# Designing an antibody Fv against the HicA toxin

The target was HicA, the toxin of a toxin-antitoxin system from Nitratiruptor.

Target sequence: MGLHKLQKKLEKIFSHPIPANLDWRGVENLLKHLGFTVEYTKKNHIKVIDKEGKELLLIVHNHEINSKEEITKLKHFLQEHGITDQIKL

Starting Fv, with each chain numbered sequentially: VH: QVQLVQSGAEVKKPGSSVKVSCKASGYTFTDYLLHWVRQAPGQGLEWIGYIAPKNGKTEYNQNFKDKATITADESTNTAYMELSSLRSEDTAFYFCARLHIAIVYWGQGTTVTVSS VL: DIQLTQSPSSLSASVGDRVTMSCKSSQSLSDGEQLLQRLAWYQQKPGKAPKLLIYWASVLQSGVPSRFSGSGSGTDFTLTISSLQPEDIATYYCHQDDIGNTFGGGTKLEIK

Modelled complex:
């Protein structure tokens, strides 16, 4: 099911050790299903926007988030919304 | 640690106005909406409105759009709510709050009493 | 605007009882398009600011006892206390911020 894949993606974002890369298409799909807006601002730059207008800026190369630093930013953004791998989707 | 500290109690006459302050500390003031909530004696919680301090954008409960004016001062990390044309039914506790899903903080409340 | 109707307005139960209370939205939250519903539950004791118990309809806030749980989606939401404790005497409010902001009218919980 789509929920199982979304749950798996959420678990991967919160895995230990922090992943060195993540497939962006899977992450984008998860973010949209969680109610975030995703905007492509310029080459390799992505803005994730919550309902209140709070923004996360991510760099994506070749359809991947290619650094632990960027994945840590994503993880912290989700945590600020009470979203972790402990949530059942 | 996040704190929202409100101004002290107010006693006002009908027809006057009052301005309640809410000073924020322990977080980046411009990153979150600041809400105002009313609770009349013995009654439930009533959402008044919010301000986005980054750009001054506000949203109001329809019932308060002609009663309340919400502003913010980034330089002092302080939000304000002004209530105009006070009536006895405006007597209540007034809270400021940061209501961001899992990250919620409330001010201590400000009593506004409107009596002749 | 979304209205939230809480029921019952008050209830009385004994220590150890399972307690449930309802919050009904006048229209479906998130139009069924989102996995997580923007519905919160607050506990308020007299003279105190409200305390967040549940967010995203069912996610327990850190530091809140596990006897509290939330469920539901769309229009019908429930707060449950699995075994009522004396310190649970309070008024409980639901809150939504999907479309605007709304609090329910509250459920006042008392111990028999």
């Amino acid at each position: 099911m789509g929920l199982h894949k979304l749950q798996k993606k959420l678990e991967k974002i919160f895995s230990h050790p922090i992943p060195a890369n993540l497939d962006w298409r899977g992450v984008e799909n998860l973010l949209k299903h969680l109610g975030f807006t995703v905007e492509y601002t310029k080459k390799n730059h992505i803005k994730v926007i919550d309902k209140e207008g709070k923004e996360l800026l991510l760099i994506v190369h070749n359809h991947e988030i290619n650094s632990k630093e960027e994945i840590t930013k994503l993880k912290h953004f989700l945590q600020e919304h009470g979203i972790t791998d402990q949530i059942k989707l | 640690q996040v704190q929202l500290v409100q101004s002290g109690a107010e006693v006002k006459k009908p027809g006057s106005s009052v301005k309640v302050s809410c000073k924020a500390s322990g977080y980046t003031f411009t990153d979150y909406l600041l809400h105002w909530v009313r609770q009349a004696p013995g009654q439930g919680l009533e959402w008044i409105g919010y301000i986005a301090p980054k750009n001054g954008k506000t949203e109001y409960n329809q019932n308060f759009k002609d009663k309340a004016t919400i502003t913010a001062d980034e330089s002092t990390n302080t939000a304000y709510m002004e209530l105009s044309s006070l009536r006895s039914e405006d007597t209540a506790f007034y809270f400021c709050a940061r209501l961001h899903i899992a990250i919620v903080y409330w001010g201590q409340g400000t009593t506004v009493t409107v009596s002749s | 605007d979304i209205q939230l109707t809480q029921s019952p307005s008050s209830l009385s139960a004994s220590v150890g009882d399972r307690v449930t209370m309802s919050c009904k939205s006048s229209q479906s939250l998130s139009d069924g398009e989102q996995l997580l519903q923007r519905l919160a539950w607050y506990q308020q004791k007299p003279g105190k600011a409200p305390k967040l118990l549940i967010y995203w309809a069912s996610v327990l806030q850190s530091g809140v006892p596990s006897r509290f749980s939330g469920s539901g989606s769309g229009t019908d939401f429930t707060l449950t206390i699995s075994s009522l404790q004396p310190e649970d005497i309070a008024t409980y409010y639901c809150h939504q911020d999907d479309i605007g902001n709304t609090f329910g009218g509250g459920t006042k919980l008392e111990i028999k």

Every structure and every effect on binding here was predicted by computer rather than measured.

## 1. Heavy L33N, light E33L and light D98E

Our first candidate carried three mutations. Heavy L33N replaced a leucine resting against the target's Glu52, light E33L a glutamate with no steady contact, and light D98E an aspartate whose backbone hydrogen-bonded to the target's Lys51.

Predicted binding was far weaker. The candidate could not be placed reliably on the target, so no single mutation could be blamed.

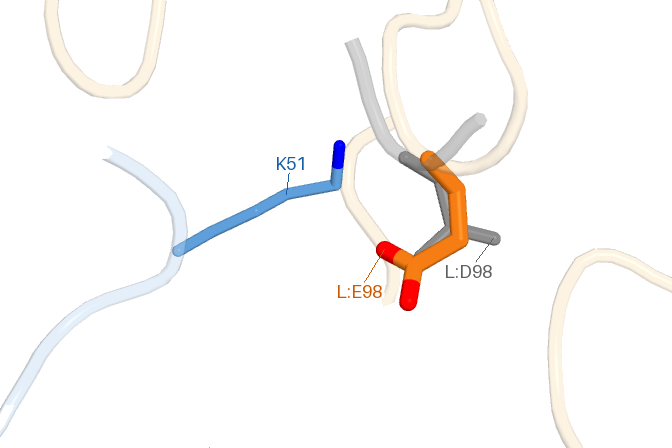
Light D98E beside the target's Lys51, with the old side chain in gray, the new one in orange and target residues in blue. Here and below, any dashes link polar atoms that lie close in one sampled model; the description keeps to bonds found in a majority of the models.

## 2. Heavy I101L, light Y55K and light D98E

Here light D98E came with heavy I101L and light Y55K. Heavy Ile101, in CDR-H3, had leaned on the target's His81, and light Tyr55, a framework residue, on its Gly82.

This candidate ranked far worse, with no trustworthy pose. Trading a flat ring for a flexible, charged chain may have hurt, but the mutations could not be separated.

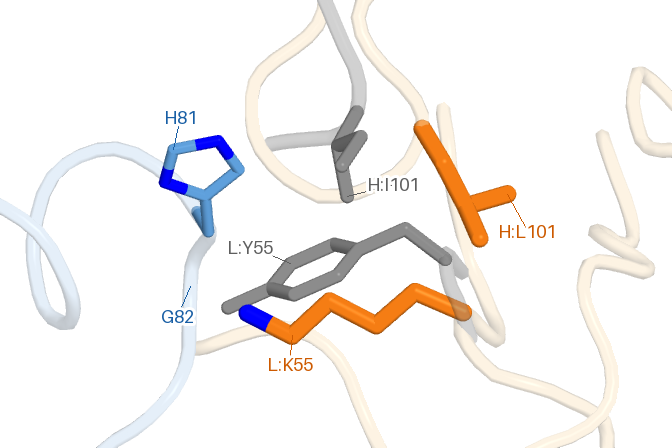
Light Y55K and heavy I101L with the target's His81 and Gly82.

## 3. Heavy L33G, light L36V and light Y55F

Next, three side chains were trimmed by heavy L33G, light L36V and light Y55F. The originals touched, respectively, the target's Glu52, its Leu34 and Ile83, and its Gly82.

Computed binding fell sharply, and the pose became uncertain. Together, the smaller residues may have left too little surface in contact.

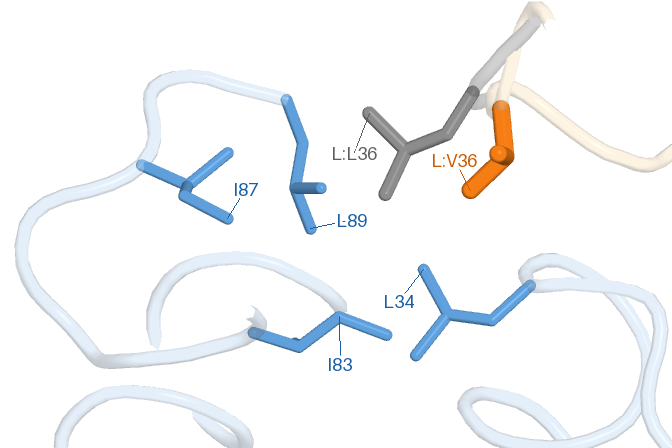
Light L36V, laid onto the earlier design's pose, with the target's Leu34, Ile83, Ile87 and Leu89.

## 4. Light E33L

Now take light E33L alone. In the template, still the starting design, this CDR-L1 glutamate had no lasting partner on the target.

The result was a large predicted loss. No dependable complex emerged, and the contacts offered no explanation.

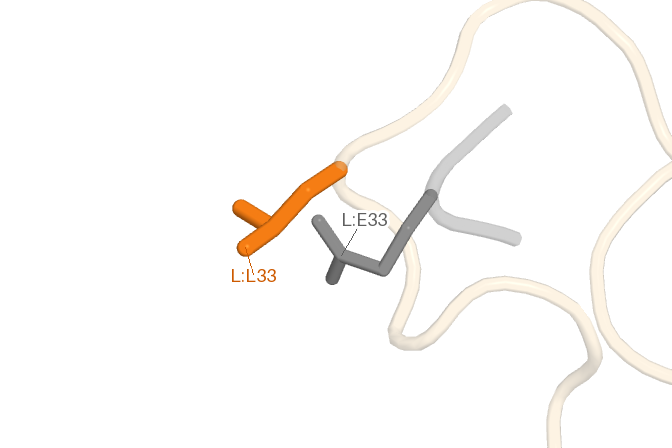
Light E33L, with no target residue near enough to be drawn.

## 5. Light E33L, D97N and D98E

This candidate joined light E33L to D97N and D98E in CDR-L3. Light Glu33 had been free, Asp97 had sat near the like charge of the target's Glu52, and Asp98 had bonded to the target's Lys51 through its backbone.

Predicted binding was stronger, and all three mutations entered the template. Light Glu98 kept the backbone bond and added a salt bridge to that lysine. Light Asn97 only grazed the target's Glu52, and light Leu33 its His33. Elsewhere, the heavy chain gave up its contacts with the target's Lys54.

Relieving repulsion while extending an acid toward a lysine probably helped. D97N was the only mutation absent from the earlier losses, but it was never tested alone, so the credit stayed with the group.

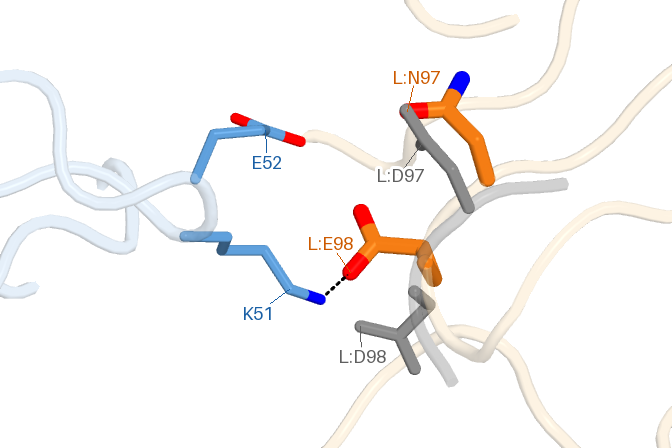
Light D97N and D98E with the target's Lys51 and Glu52.

## 6. Light L35S

We turn to light L35S in CDR-L1. The leucine nestled against the target's Leu3, His33 and Leu89, and shared a backbone-to-backbone hydrogen bond with that histidine.

The mutation was expected to reduce affinity greatly. Serine preserved the backbone bond and even added a hydrogen bond to the histidine, but reached neither target leucine. Neighboring light Leu36 also let go of the target's Ile83. Apparently, a polar contact could not repay the lost hydrophobic burial.

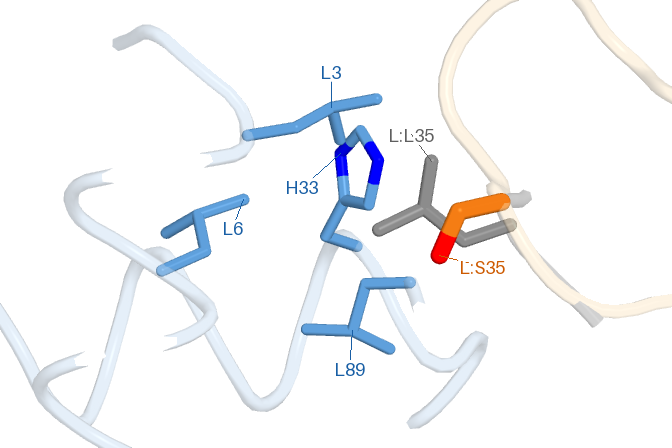
Light L35S with the target's Leu3, Leu6, His33 and Leu89.

## 7. Light R38Q

Light R38Q neutralized an arginine that lay against the target's Lys51 and formed a salt bridge with its Glu52.

Computed binding went down steeply, leaving no credible pose. Glutamine is shorter and uncharged, so the loss of reach, charge or both may have been responsible.

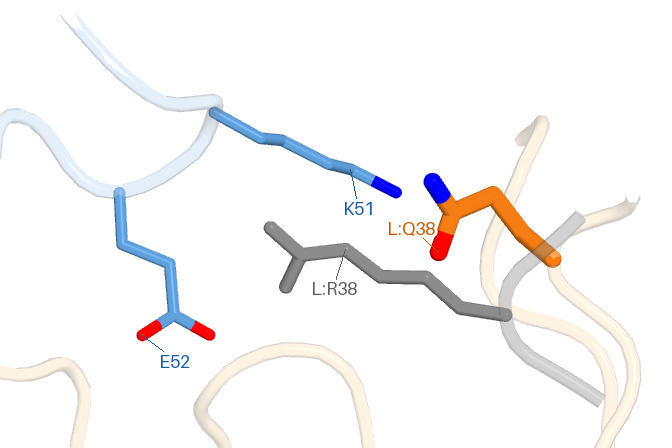
Light R38Q with the target's Lys51 and Glu52.

## 8. Heavy I101T, light L33F and light E98V

Heavy I101T, light L33F and light E98V came together. Heavy Ile101 rested on the target's His81, light Leu33 brushed its His33, and light Glu98 held its Lys51.

The combination ranked much worse. Threonine kept the His81 contact and phenylalanine lay against the target's Lys32 and His33, but valine had no steady partner. Light Leu35 also lost its backbone bond and its contact with the target's Leu89. These losses plausibly outweighed the heavy chain's renewed hold on the target's Lys54, though no mutation was isolated.

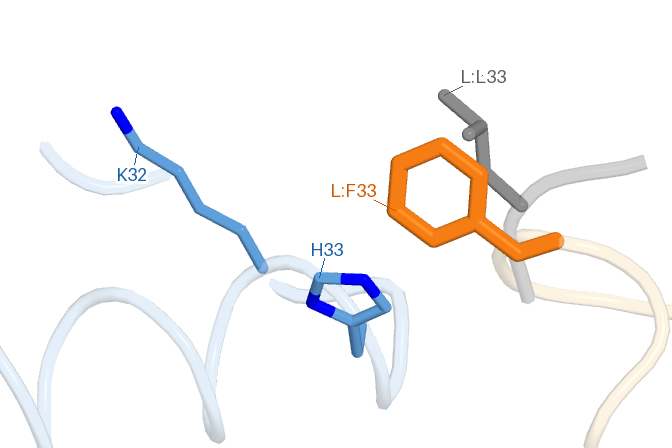
Light L33F with the target's Lys32 and His33.

## 9. Light Y55D

Back in the framework, light Y55D exchanged the ring covering the target's Gly82 for a short acid.

A large predicted loss followed. Aspartate made no lasting contact, and heavy Ile101 slipped off the target's His81. Glycine leaves its backbone exposed, and a broad ring probably covered that surface much better than a small charged group could.

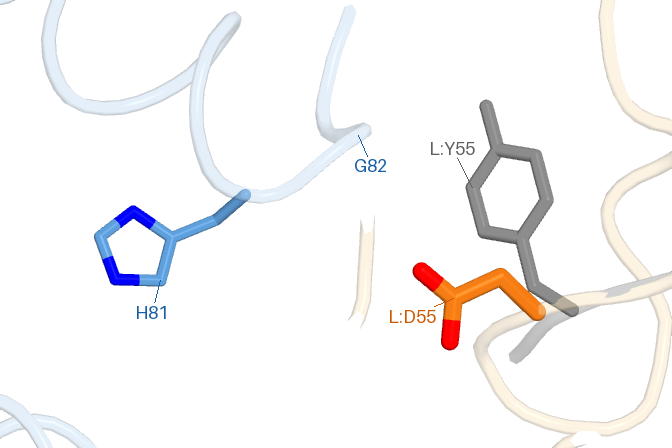
Light Y55D with the target's His81 and Gly82.

## 10. Light L36V

Light L36V now appeared on its own. In this template, the leucine touched the target's Leu34, Ile83 and Ile87.

Predicted binding was much weaker, with no reliable placement. Valine is also hydrophobic, but it is shorter and branches next to the backbone, so it likely could not fill the same space.

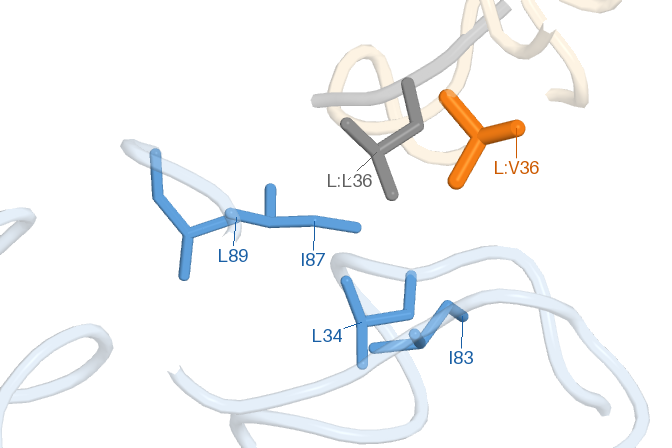
Light L36V, overlaid on the earlier design's pose, with the target's Leu34, Ile83, Ile87 and Leu89.

## 11. Heavy A102P

Heavy A102P altered a CDR-H3 alanine that had no steady contact with the target.

This was a predicted gain, and proline joined the template. Its ring settled against the target's His81 and Gly82, while heavy Ile101 drew back from that histidine. Heavy His35 gained a hydrogen bond to the target's Glu52, and heavy Tyr32 met its Lys54, although light Leu36 left its Ile83. Proline may have helped both by adding contact surface and by stiffening the loop.

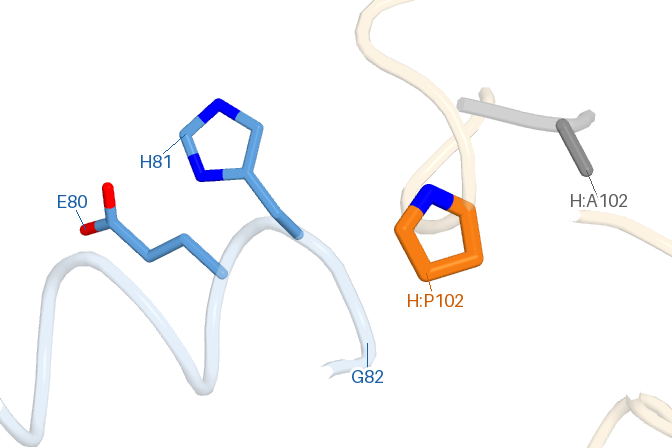
Heavy A102P with the target's Glu80, His81 and Gly82.

## 12. Heavy Y32N, light Y55Q and light N97A

Consider heavy Y32N, light Y55Q and light N97A. The heavy tyrosine lay on the target's Lys54, the light tyrosine on its Gly82, and the asparagine just skimmed its Lys51.

Computed binding dropped a long way. Each replacement scarcely reached the old partner, and hydrogen bonds from heavy His35 to the target's Glu52 and from heavy His100 to its Asp50 disappeared. Removing the aromatic rings was a plausible cause, although the blame could not be divided.

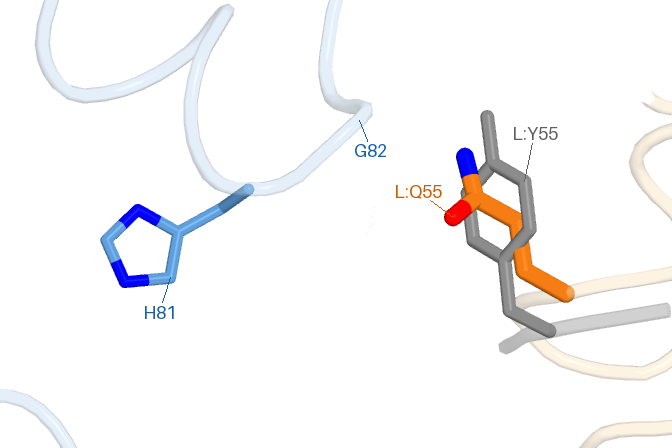
Light Y55Q with the target's His81 and Gly82.

## 13. Heavy I101E

Heavy I101E put a charge where isoleucine now only brushed the target's Glu80 and His81.

It ranked far worse. Glutamate hardly touched the histidine, heavy His35 lost its bond to the target's Glu52, and light Arg38 came away from its Leu34 and Gly35. Perhaps an acid near the target's Glu80 unsettled the loop, but the local contacts did little to explain so large an effect.

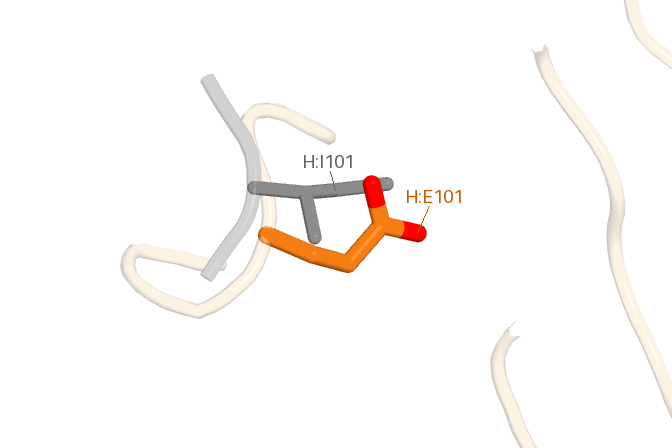
Heavy I101E, with no target residue within drawing distance.

## 14. Light V59I

Light V59I slightly enlarged a CDR-L2 valine that touched the target's Ile87.

Predicted binding was essentially unchanged, and the template kept valine. Isoleucine made the same contact, while light Leu36 lost touch with the target's Leu34 and Leu89. The extra carbon seemed to offer no net advantage.

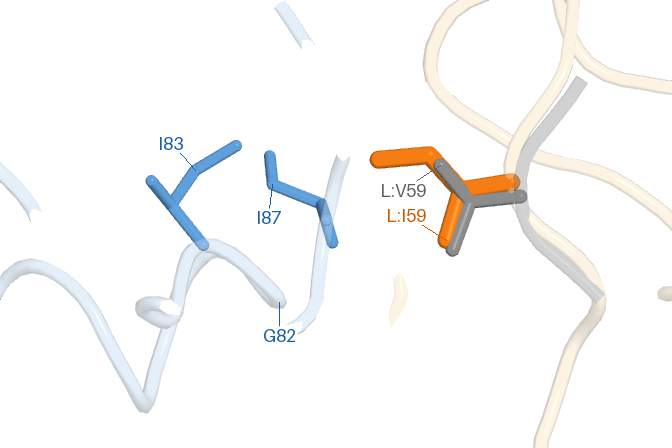
Light V59I with the target's Gly82, Ile83 and Ile87.

## 15. Heavy L33N

Heavy L33N returned, this time alone. The CDR-H1 leucine still rested against the target's Glu52.

The mutation was expected to enhance affinity, and it was carried forward. Asparagine retained the contact and added a hydrogen bond to that glutamate's backbone, which likely explained the gain. Notice that the same mutation had been part of our first candidate: a group's result need not hold for each member, or in another template.

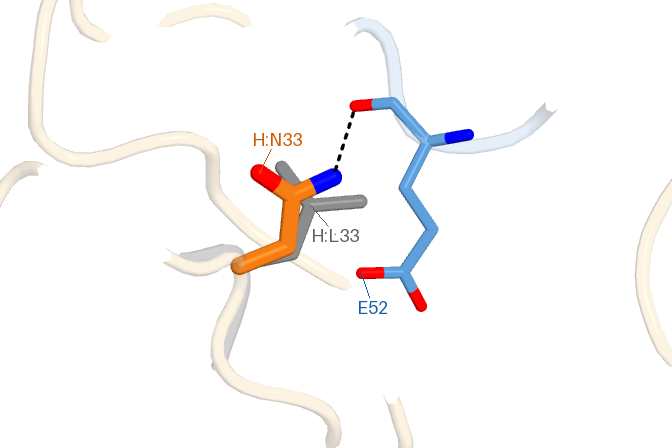
Heavy L33N with the target's Glu52.

## 16. Heavy D31R

Heavy D31R reversed the charge of an aspartate whose backbone hydrogen-bonded to the target's Lys54.

The candidate ranked about the same, so aspartate stayed. Arginine brought a like charge near the lysine, and the bond was no longer seen. Possibly its flexible side chain softened the repulsion, but the contacts left the result unexplained.

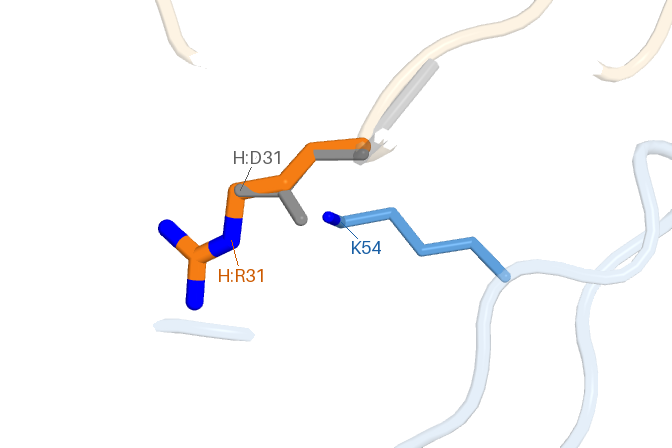
Heavy D31R with the target's Lys54.

## What the target wanted from a binder

Candidate 15 was the best overall, with heavy L33N and A102P and light E33L, D97N and D98E. It ranked far better than the starting design, and its interface was predicted with confidence.

Final design: VH: QVQLVQSGAEVKKPGSSVKVSCKASGYTFTDYNLHWVRQAPGQGLEWIGYIAPKNGKTEYNQNFKDKATITADESTNTAYMELSSLRSEDTAFYFCARLHIPIVYWGQGTTVTVSS VL: DIQLTQSPSSLSASVGDRVTMSCKSSQSLSDGLQLLQRLAWYQQKPGKAPKLLIYWASVLQSGVPSRFSGSGSGTDFTLTISSLQPEDIATYYCHQNEIGNTFGGGTKLEIK

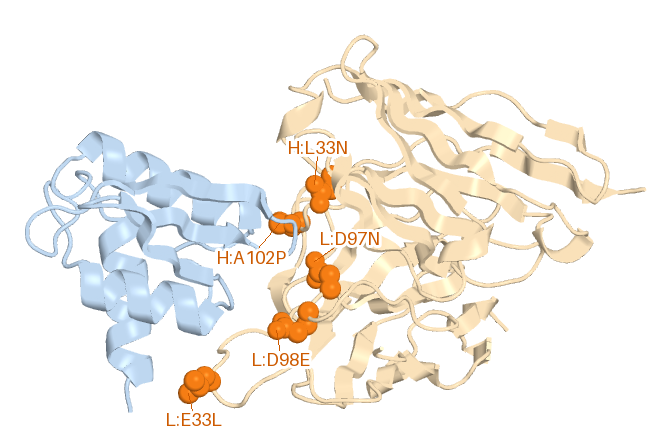
The whole final complex, with the target in pale blue, the binder in pale orange and side chains differing from the start as orange spheres.

So what did the predictions favor? First, full-sized hydrophobic side chains in CDR-L1. Light Leu35 met the target's Leu3, Leu6, His33 and Leu89, and light Leu36 its Leu34, Ile87 and Leu89. Nearby, light position 59 accepted valine or isoleucine.

Second, they favored rings over the target's His81 and Gly82: proline at heavy 102 and tyrosine at light 55. Light Trp56, never varied, bonded to that histidine's backbone.

Third, they favored well-matched polar partners from the target's Asp50 to its Glu52. Heavy Asn33 and His35 bonded to that glutamate, and heavy His100 to the aspartate. Light Glu98, introduced together with neutral Asn97, paired with the target's Lys51. Light 38 favored arginine over glutamine, although in the final model it bonded to the backbone of the target's Leu34 instead of bridging to Glu52.

The predictions argued against shrinking light Leu35 or Leu36, neutralizing light Arg38, and placing an acid at light 55 or heavy 101.